The target is a DRBM domain-containing protein from Jaapia argillacea MUCL 33604.

Target sequence: MSRAPTNRTLLNNLLQETGDSGKLSWEDEEFPPKHSPEWISKVLINGVEYGVGKGVNKNQARENAAGRAVEAIRKDRAEKAARG

Starting nanobody, numbered sequentially along the chain: QVQLQESGGGLVQAGGSLTLSCAVSGLTGFLIVRGWFRQAPGKEREFVAAIFVSIDNTYYTDSVKGRFTISRDNAKNTVFLQMNSLKPEDTAVYYCAAGNTIRRNGVYRAEKYQYWGQGTQVTVSS

Predicted starting complex, target first:
């Protein structure tokens, strides 16, 4: 059976819908201790912050940041649609 | 609008203690770092302490290590600076700041903080 898409997949799909796929960038930082690190990642679209997330590794932090960005984009689009 | 309000400053004798508070209001989701800076008369503003509010990760300038502790209460969107063993050299206006850097080495740099409080005076007498 199909699996639910990752947040990064959802984010990429939303950006494709508006022609913005090439405008995505990331910032990542690892925090000590090295044996049990925490990561914070930020996702930017055309240089604008859209999400920040944390995780036990870079991939998880990026997924959580992407999830925040998906929420922000969907909310903005829903608000614009409600206004006509 | 993001607003920061410091409290807890005052006059204290050397060796004494004070707790500073900084309440943050407004949309703060991307402002993941809080810092304390201070400025004595005739001197440049200098970094004191910082904390990333989503994780237990703190930073201090060398002259306050072991004496000052930065902490947070995320439910109240508030950060604190506990200042113990105060010295006359700690006399300054203390500023709370909030910023969006995720870089550990960026916490020391005032330009990484987008929002600032008005400051609270701490005076340590001999």
């Amino acid at each position: 059976m199909s699996r639910a898409p990752t947040n990064r997949t959802l984010l990429n799909n939303l950006l494709q819908e508006t022609g913005d796929s090439g405008k995505l960038s990331w910032e990542d930082e690892e925090f000590p201790p090295k044996h049990s690190p925490e990561w914070i990642s930020k996702v930017l679209i055309n240089g604008v912050e859209y999400g920040v997330g944390k995780g036990v590794n870079k991939n998880q932090a990026r997924e959580n940041a992407a999830g925040r960005a998906v929420e922000a984009i969907r909310k903005d689009r829903a608000e614009k649609a409600a206004r006509g | 609008q993001v607003q920061l309000q410091e409290s807890g400053g005052g006059l204290v004798q050397a060796g004494g203690s004070l707790t500073l508070s900084c309440a943050v209001s407004g949309l703060t989701g991307f402002l993941i770092v809080r810092g304390w800076f201070r400025q004595a008369p005739g001197k440049e503003r200098e970094f004191v302490a910082a904390i990333f509010v989503s994780i237990d990760n703190t930073y201090y300038t060398d002259s306050v290590k072991g004496r000052f502790t930065i902490s947070r209460d995320n439910a109240k969107n508030t950060v604190f600076l506990q200042m113990n063993s105060l010295k006359p050299e700690d006399t300054a206006v203390y500023y709370c700041a909030a910023g969006n850097t995720i870089r550990r080495n960026g916490v020391y740099r005032a330009e990484k903080y987008q929002y600032w409080g008005q400051g609270t005076q701490v005076t340590v007498s001999s």

All structures and effects on binding here are computed, and none has been measured.

What happens when the binder takes Gly29Lys in CDR1 and Ser54Lys in CDR2?

Result: The mutant scores far below the starting sequence and has no reliable pose. Gly29 grazed target Val52, and Ser54 made a backbone hydrogen bond to target Lys54. Repulsion from target Arg68 and Lys54 is plausible, but neither substitution is tested alone.

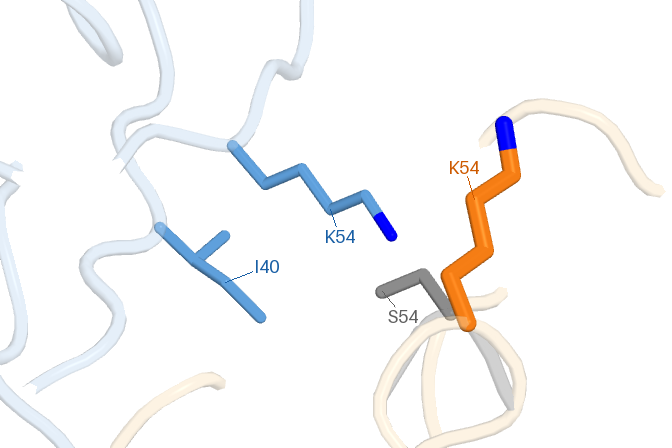
Ser54Lys, overlaid on the earlier pose near target Ile40 and Lys54, with the old side chain gray, the new orange and target residues blue. In every panel, a dashed line is a polar contact in that particular model; the discussion ignores those that don't recur across predictions.

How do Ser54Asp and Ile55Phe fare in CDR2?

Result: The modelled interface deteriorates sharply. Asp54 keeps the backbone bond, but Phe55 trades isoleucine's contacts with target Phe31 and Glu38 for Ile40 and Lys54. Binder Ile32 also loses target Ile40, so the ring may disturb nearby packing.

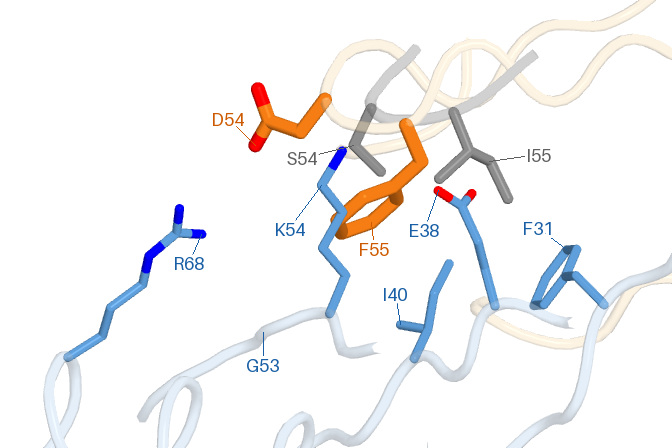
Ser54Asp and Ile55Phe near target Phe31, Glu38, Ile40 and Lys54.

What does Gly106Leu do in CDR3?

Result: It is superior by the score and becomes the parent sequence. Neither residue touches the target consistently, so contacts do not explain the gain.

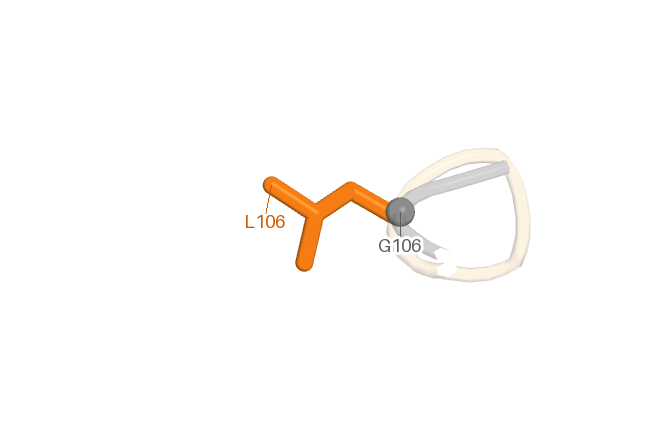
Gly106Leu, with no target residue close enough to draw.

What follows from Ile55Val, Asn100Thr and Arg109Lys?

Result: The trio is expected to reduce affinity greatly. The pose shifts, and position 55 leaves target Phe31, Glu38 and Ile40. In CDR3, Thr100 lacks asparagine's hydrogen bonds to target Lys42 and Glu49, while position 109 has no lasting contact either way. No single cause can be picked out.

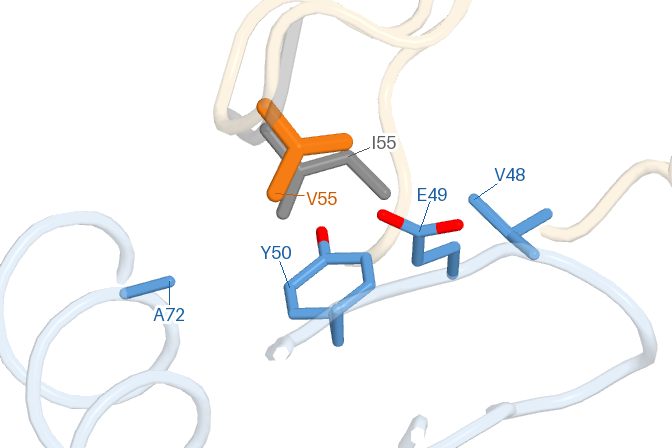
Ile55Val, with the old binder overlaid on the new pose, near target Val48, Glu49, Tyr50 and Ala72.

What about Gly29Glu with Ser54Leu?

Result: The modelled interface improves, and both join the parent sequence. Glu29 forms a salt bridge with target Arg68. Leu54 keeps the backbone bond and adds hydrophobic contact with target Ile40, while binder Ile55 reaches target Lys54. Charge pairing and nonpolar packing may both contribute.

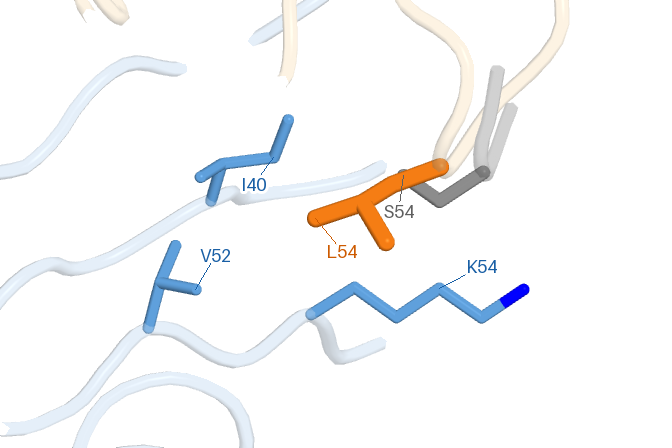
Ser54Leu beside target Ile40, Val52 and Lys54.

How does the binder respond to Ile32Val, Ile55Val and Asn57Ser?

Result: This mutant scores above the parent sequence and replaces it. In CDR1, Val32 keeps target Val52 but gives up Ile40. Val55 retains target Phe31, Glu38, Ile40 and Lys54, and Ser57 still meets Phe31. The smaller side chains add no contacts, leaving the gain unexplained.

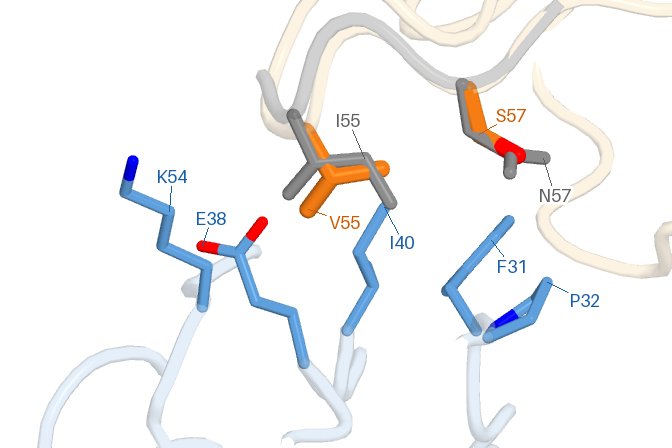
Ile55Val and Asn57Ser near target Phe31, Glu38, Ile40 and Lys54.

What is the effect of Phe52Met, Leu54Phe and Asn100Lys?

Result: They are computed to be strongly unfavorable. Met52 still meets target Phe31, and Phe54 adds target Val52. Lys100 keeps the backbone bond to target Lys42 but loses Glu49, despite their opposite charges, and binder Arg103 loses its bond to the target Asp28 backbone. These polar losses may outweigh the added packing.

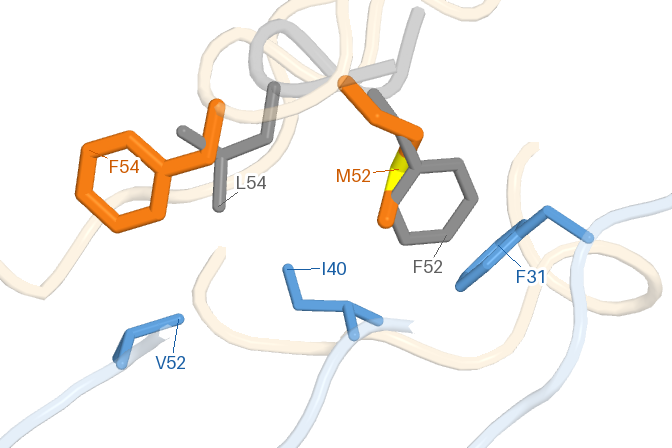
Phe52Met and Leu54Phe near target Phe31, Ile40 and Val52.

Where do Leu54Asn and Asn100Glu lead?

Result: The mutant is far inferior by the score, and its placement on the target is uncertain. Asn54 removes a hydrophobic partner for target Ile40, and Glu100 would put an acid beside target Glu49. Either could be responsible.

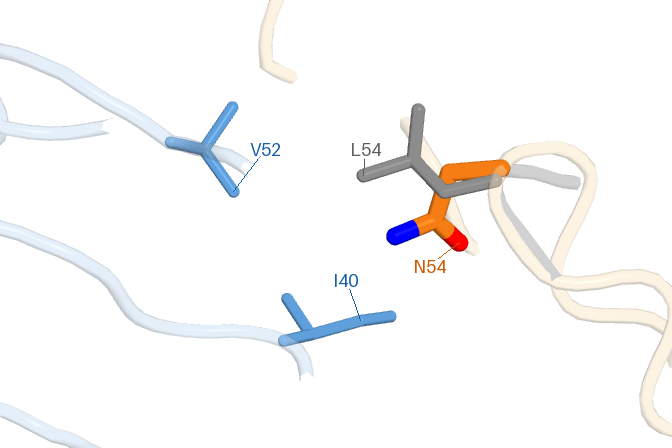
Leu54Asn, overlaid on the earlier pose near target Ile40 and Val52.

What does Arg104Lys change in CDR3?

Result: The score is essentially level, so Arg104 stays. Lysine preserves the salt bridge with target Glu29, the hydrogen bonds to Glu29 and Glu30, and contact with Phe31, though packing against Glu29 and Pro32 lapses. Either long cation appears to serve.

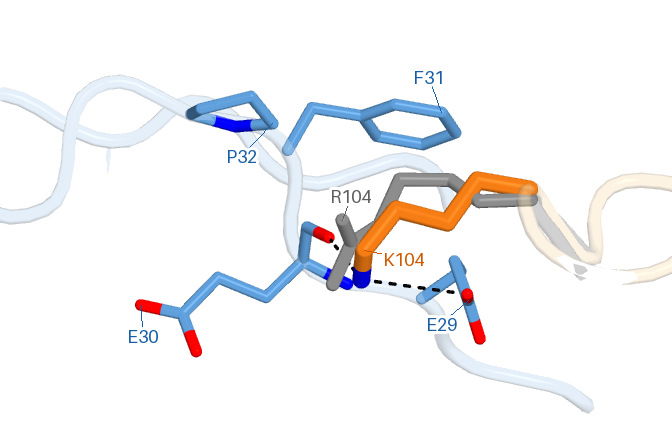
Arg104Lys beside target Glu29, Glu30, Phe31 and Pro32.

How does Val55Phe fare by itself?

Result: It is expected to reduce affinity. The ring still touches target Phe31, Glu38 and Ile40, but packing against target Lys54 passes to binder Leu54. A compact, branched side chain probably fits better here.

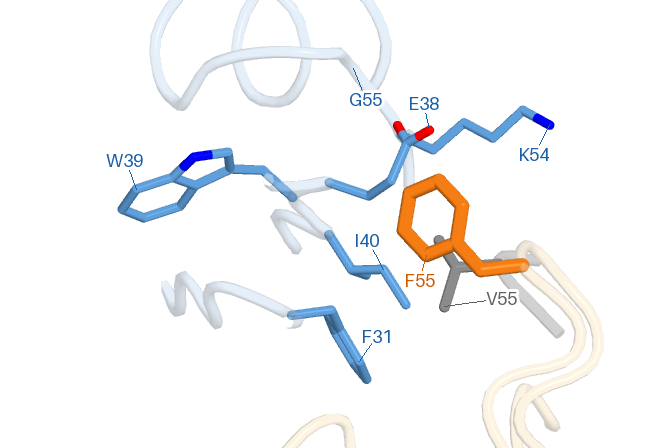
Val55Phe near target Phe31, Glu38, Ile40 and Lys54.

What comes of Glu29Tyr, Ile102His and Arg104His?

Result: The mutant scores far below the parent sequence. Tyr29 lies against target Val52 and Arg68, and His104 hydrogen-bonds to target Glu29, but both positions lose their salt bridges. His102 gains a bond to the target Glu27 backbone, while binder Leu54 loses its bond to target Lys54. Neutral contacts seem poor replacements for the charge pairs.

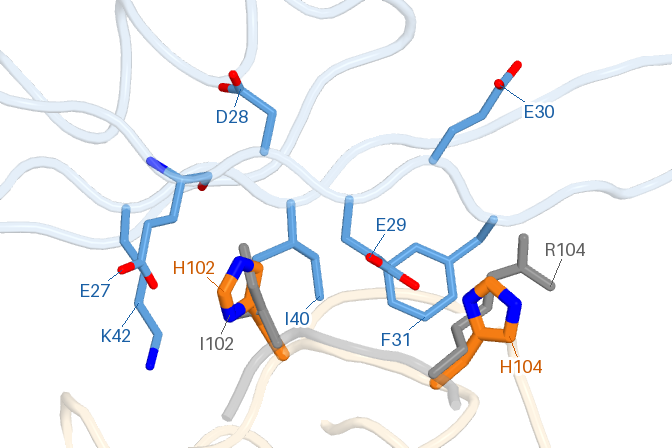
Ile102His and Arg104His near target Glu27, Glu29, Phe31 and Ile40.

What happens with Phe30Pro in CDR1?

Result: The modelled interface deteriorates. Phenylalanine covered target Glu49, Tyr50, Gly51 and Val52, whereas proline reaches only Val52. Binder Glu29 also loses its salt bridge with target Arg68, perhaps because proline constrains the loop.

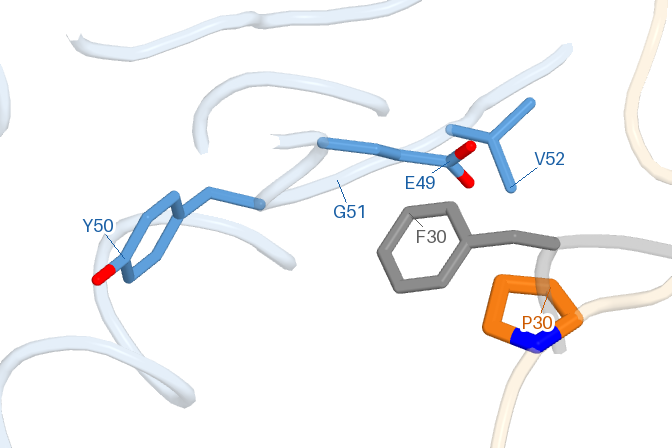
Phe30Pro along target Glu49, Tyr50, Gly51 and Val52.

How does Leu54Met compare?

Result: It is computed to be about neutral, and Leu54 remains. Methionine keeps target Ile40 and the backbone bond, and adds packing against target Val52, Gly53 and Lys54, though binder Val55 loses that lysine. Both flexible hydrophobic side chains seem to fit.

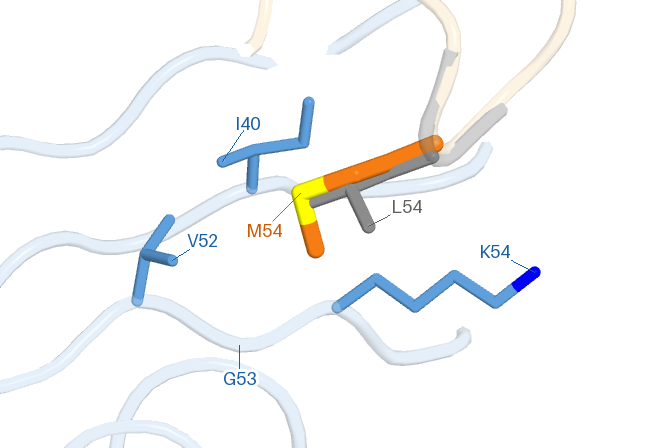
Leu54Met beside target Ile40, Val52, Gly53 and Lys54.

What about Asn100Ser?

Result: Predicted affinity barely moves, and Asn100 is retained. Serine keeps the hydrogen bonds to target Lys42 and Glu49 while losing packing against Glu49, suggesting that the bonds matter more.

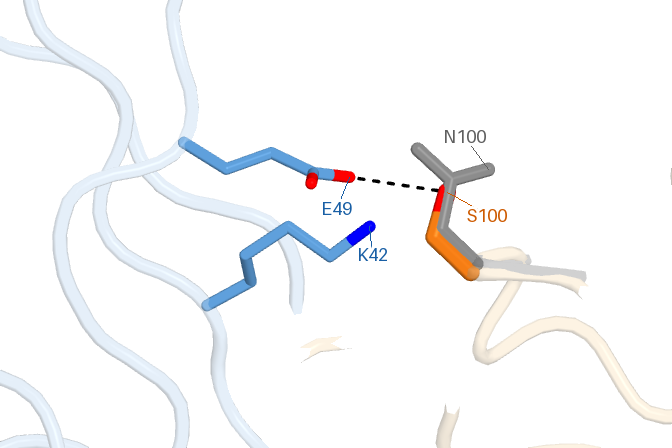
Asn100Ser beside target Lys42 and Glu49.

What does Glu29Phe do on its own?

Result: It is inferior by the score. The ring rests against target Val52 and Arg68 but cannot form the salt bridge, and binder Phe30 loses target Val52. This supports a role for the negative charge.

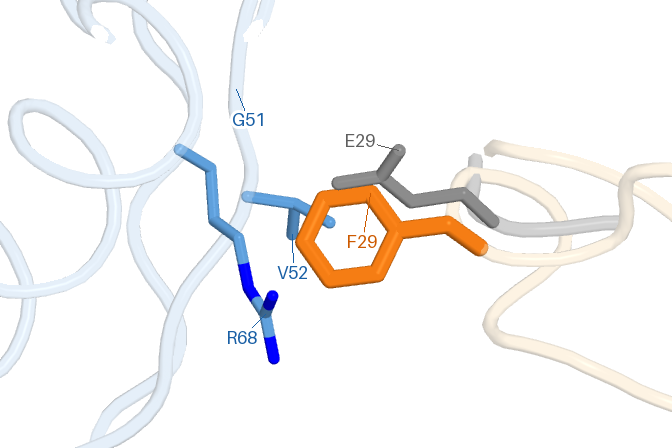
Glu29Phe near target Gly51, Val52 and Arg68.

What is the effect of Val55Ala?

Result: The substitution is computed to be unfavorable. Alanine keeps target Phe31 but loses Glu38, Ile40 and Lys54, so a lone methyl group is probably too small.

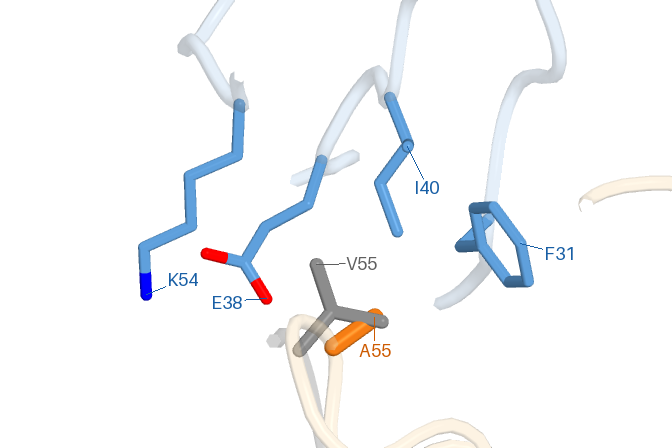
Val55Ala near target Phe31, Glu38, Ile40 and Lys54.

How do Glu29Asp, Ile102Leu and Arg103Leu act together?

Result: They are expected to reduce affinity substantially. Asp29 loses target Arg68, possibly because it is shorter than glutamate. Leu102 exchanges target Glu29 for Lys42. Leu103 forfeits the salt bridge to target Glu29 and the bond to the Asp28 backbone, and binder Arg104 loses its backbone bond to that glutamate. The lost polar links are a likely cause.

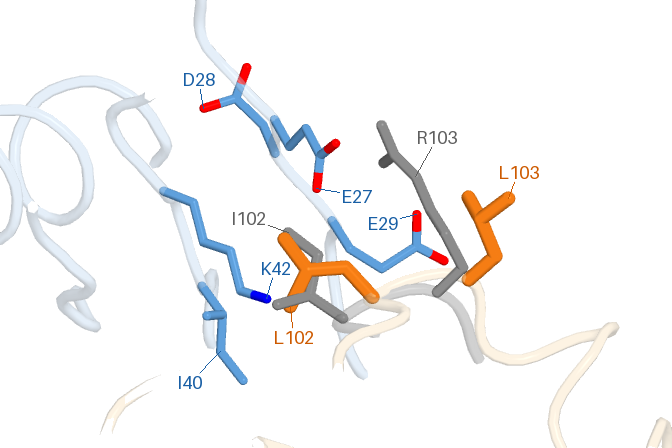
Ile102Leu and Arg103Leu near target Glu27, Asp28, Glu29, Ile40 and Lys42.

What follows from Glu29Ser with Phe52Met?

Result: The pair scores below the parent sequence. Ser29 gives up the salt bridge with target Arg68 and only brushes Val52. Met52 touches target Ile40 as well as Phe31, which apparently does not compensate.

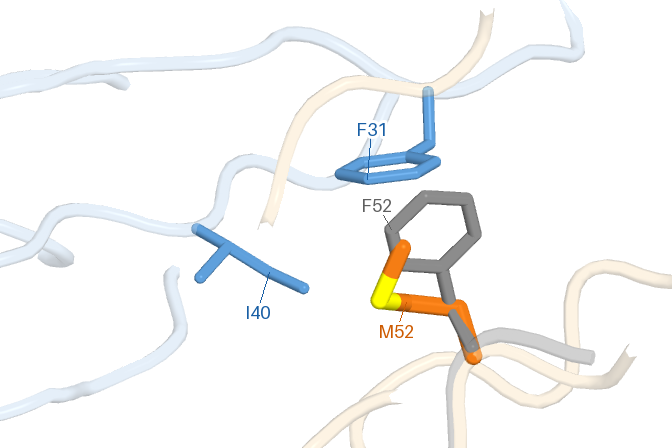
Phe52Met beside target Phe31 and Ile40.

What do Phe52Leu, Leu54Phe and Val55Ala do to CDR2?

Result: The modelled interface deteriorates severely. Leu52 keeps target Phe31, and Phe54 spreads over target Ile40, Val52, Gly53 and Lys54 but loses the backbone bond. Ala55 again touches only target Phe31, which binder Ser57 now leaves. Val55Ala was unfavorable alone and probably explains part of the drop.

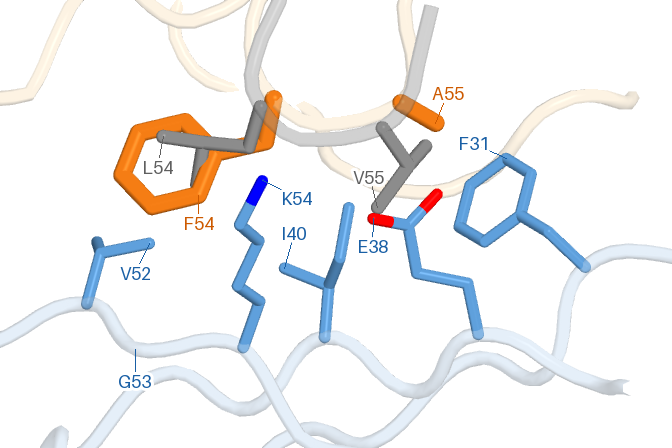
Leu54Phe and Val55Ala near target Phe31, Glu38, Ile40, Val52 and Lys54.

The best design overall carries Gly29Glu, Ile32Val, Ser54Leu, Ile55Val, Asn57Ser and Gly106Leu. It scores far above the start, and its interface is predicted with confidence.

Final sequence: QVQLQESGGGLVQAGGSLTLSCAVSGLTEFLVVRGWFRQAPGKEREFVAAIFVLVDSTYYTDSVKGRFTISRDNAKNTVFLQMNSLKPEDTAVYYCAAGNTIRRNLVYRAEKYQYWGQGTQVTVSS

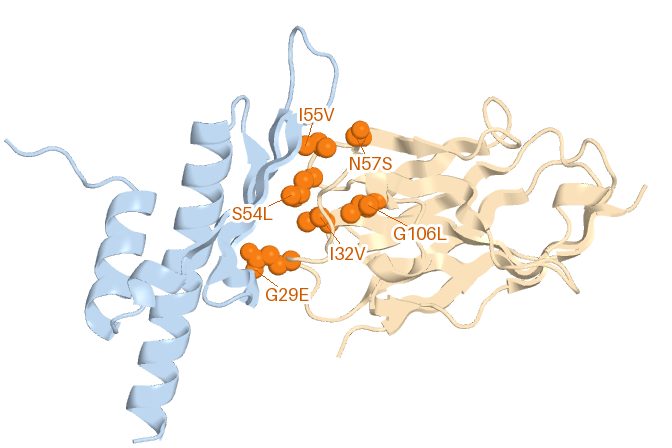
The final complex, with the target pale blue, the binder pale orange and side chains that differ from the start as orange spheres.

Against this target, the predictions favor a hydrophobic center with charge pairs on either side. In CDR1, they favor binder Glu29 facing target Arg68, and Phe30 lying across target Glu49 to Val52. In CDR2, they favor leucine or methionine at 54 against target Ile40, with a backbone bond to target Lys54. Position 55 suits a medium, branched side chain such as valine, and binder Phe52 and Ser57 help cover target Phe31.

In CDR3, the predictions favor asparagine or serine at 100, bonded to target Lys42 and Glu49, with Ile102 resting on the target's strands. Arg103 and either arginine or lysine at 104 pair with target Glu29. Leu106 helps for reasons the contacts do not show.

The clearest things to avoid are phenylalanine at 29, proline at 30, and phenylalanine or alanine at 55. Charged residues at 54 or 100, and loss of the cations at 103 or 104, are also suspect, though these appear only in combined mutants.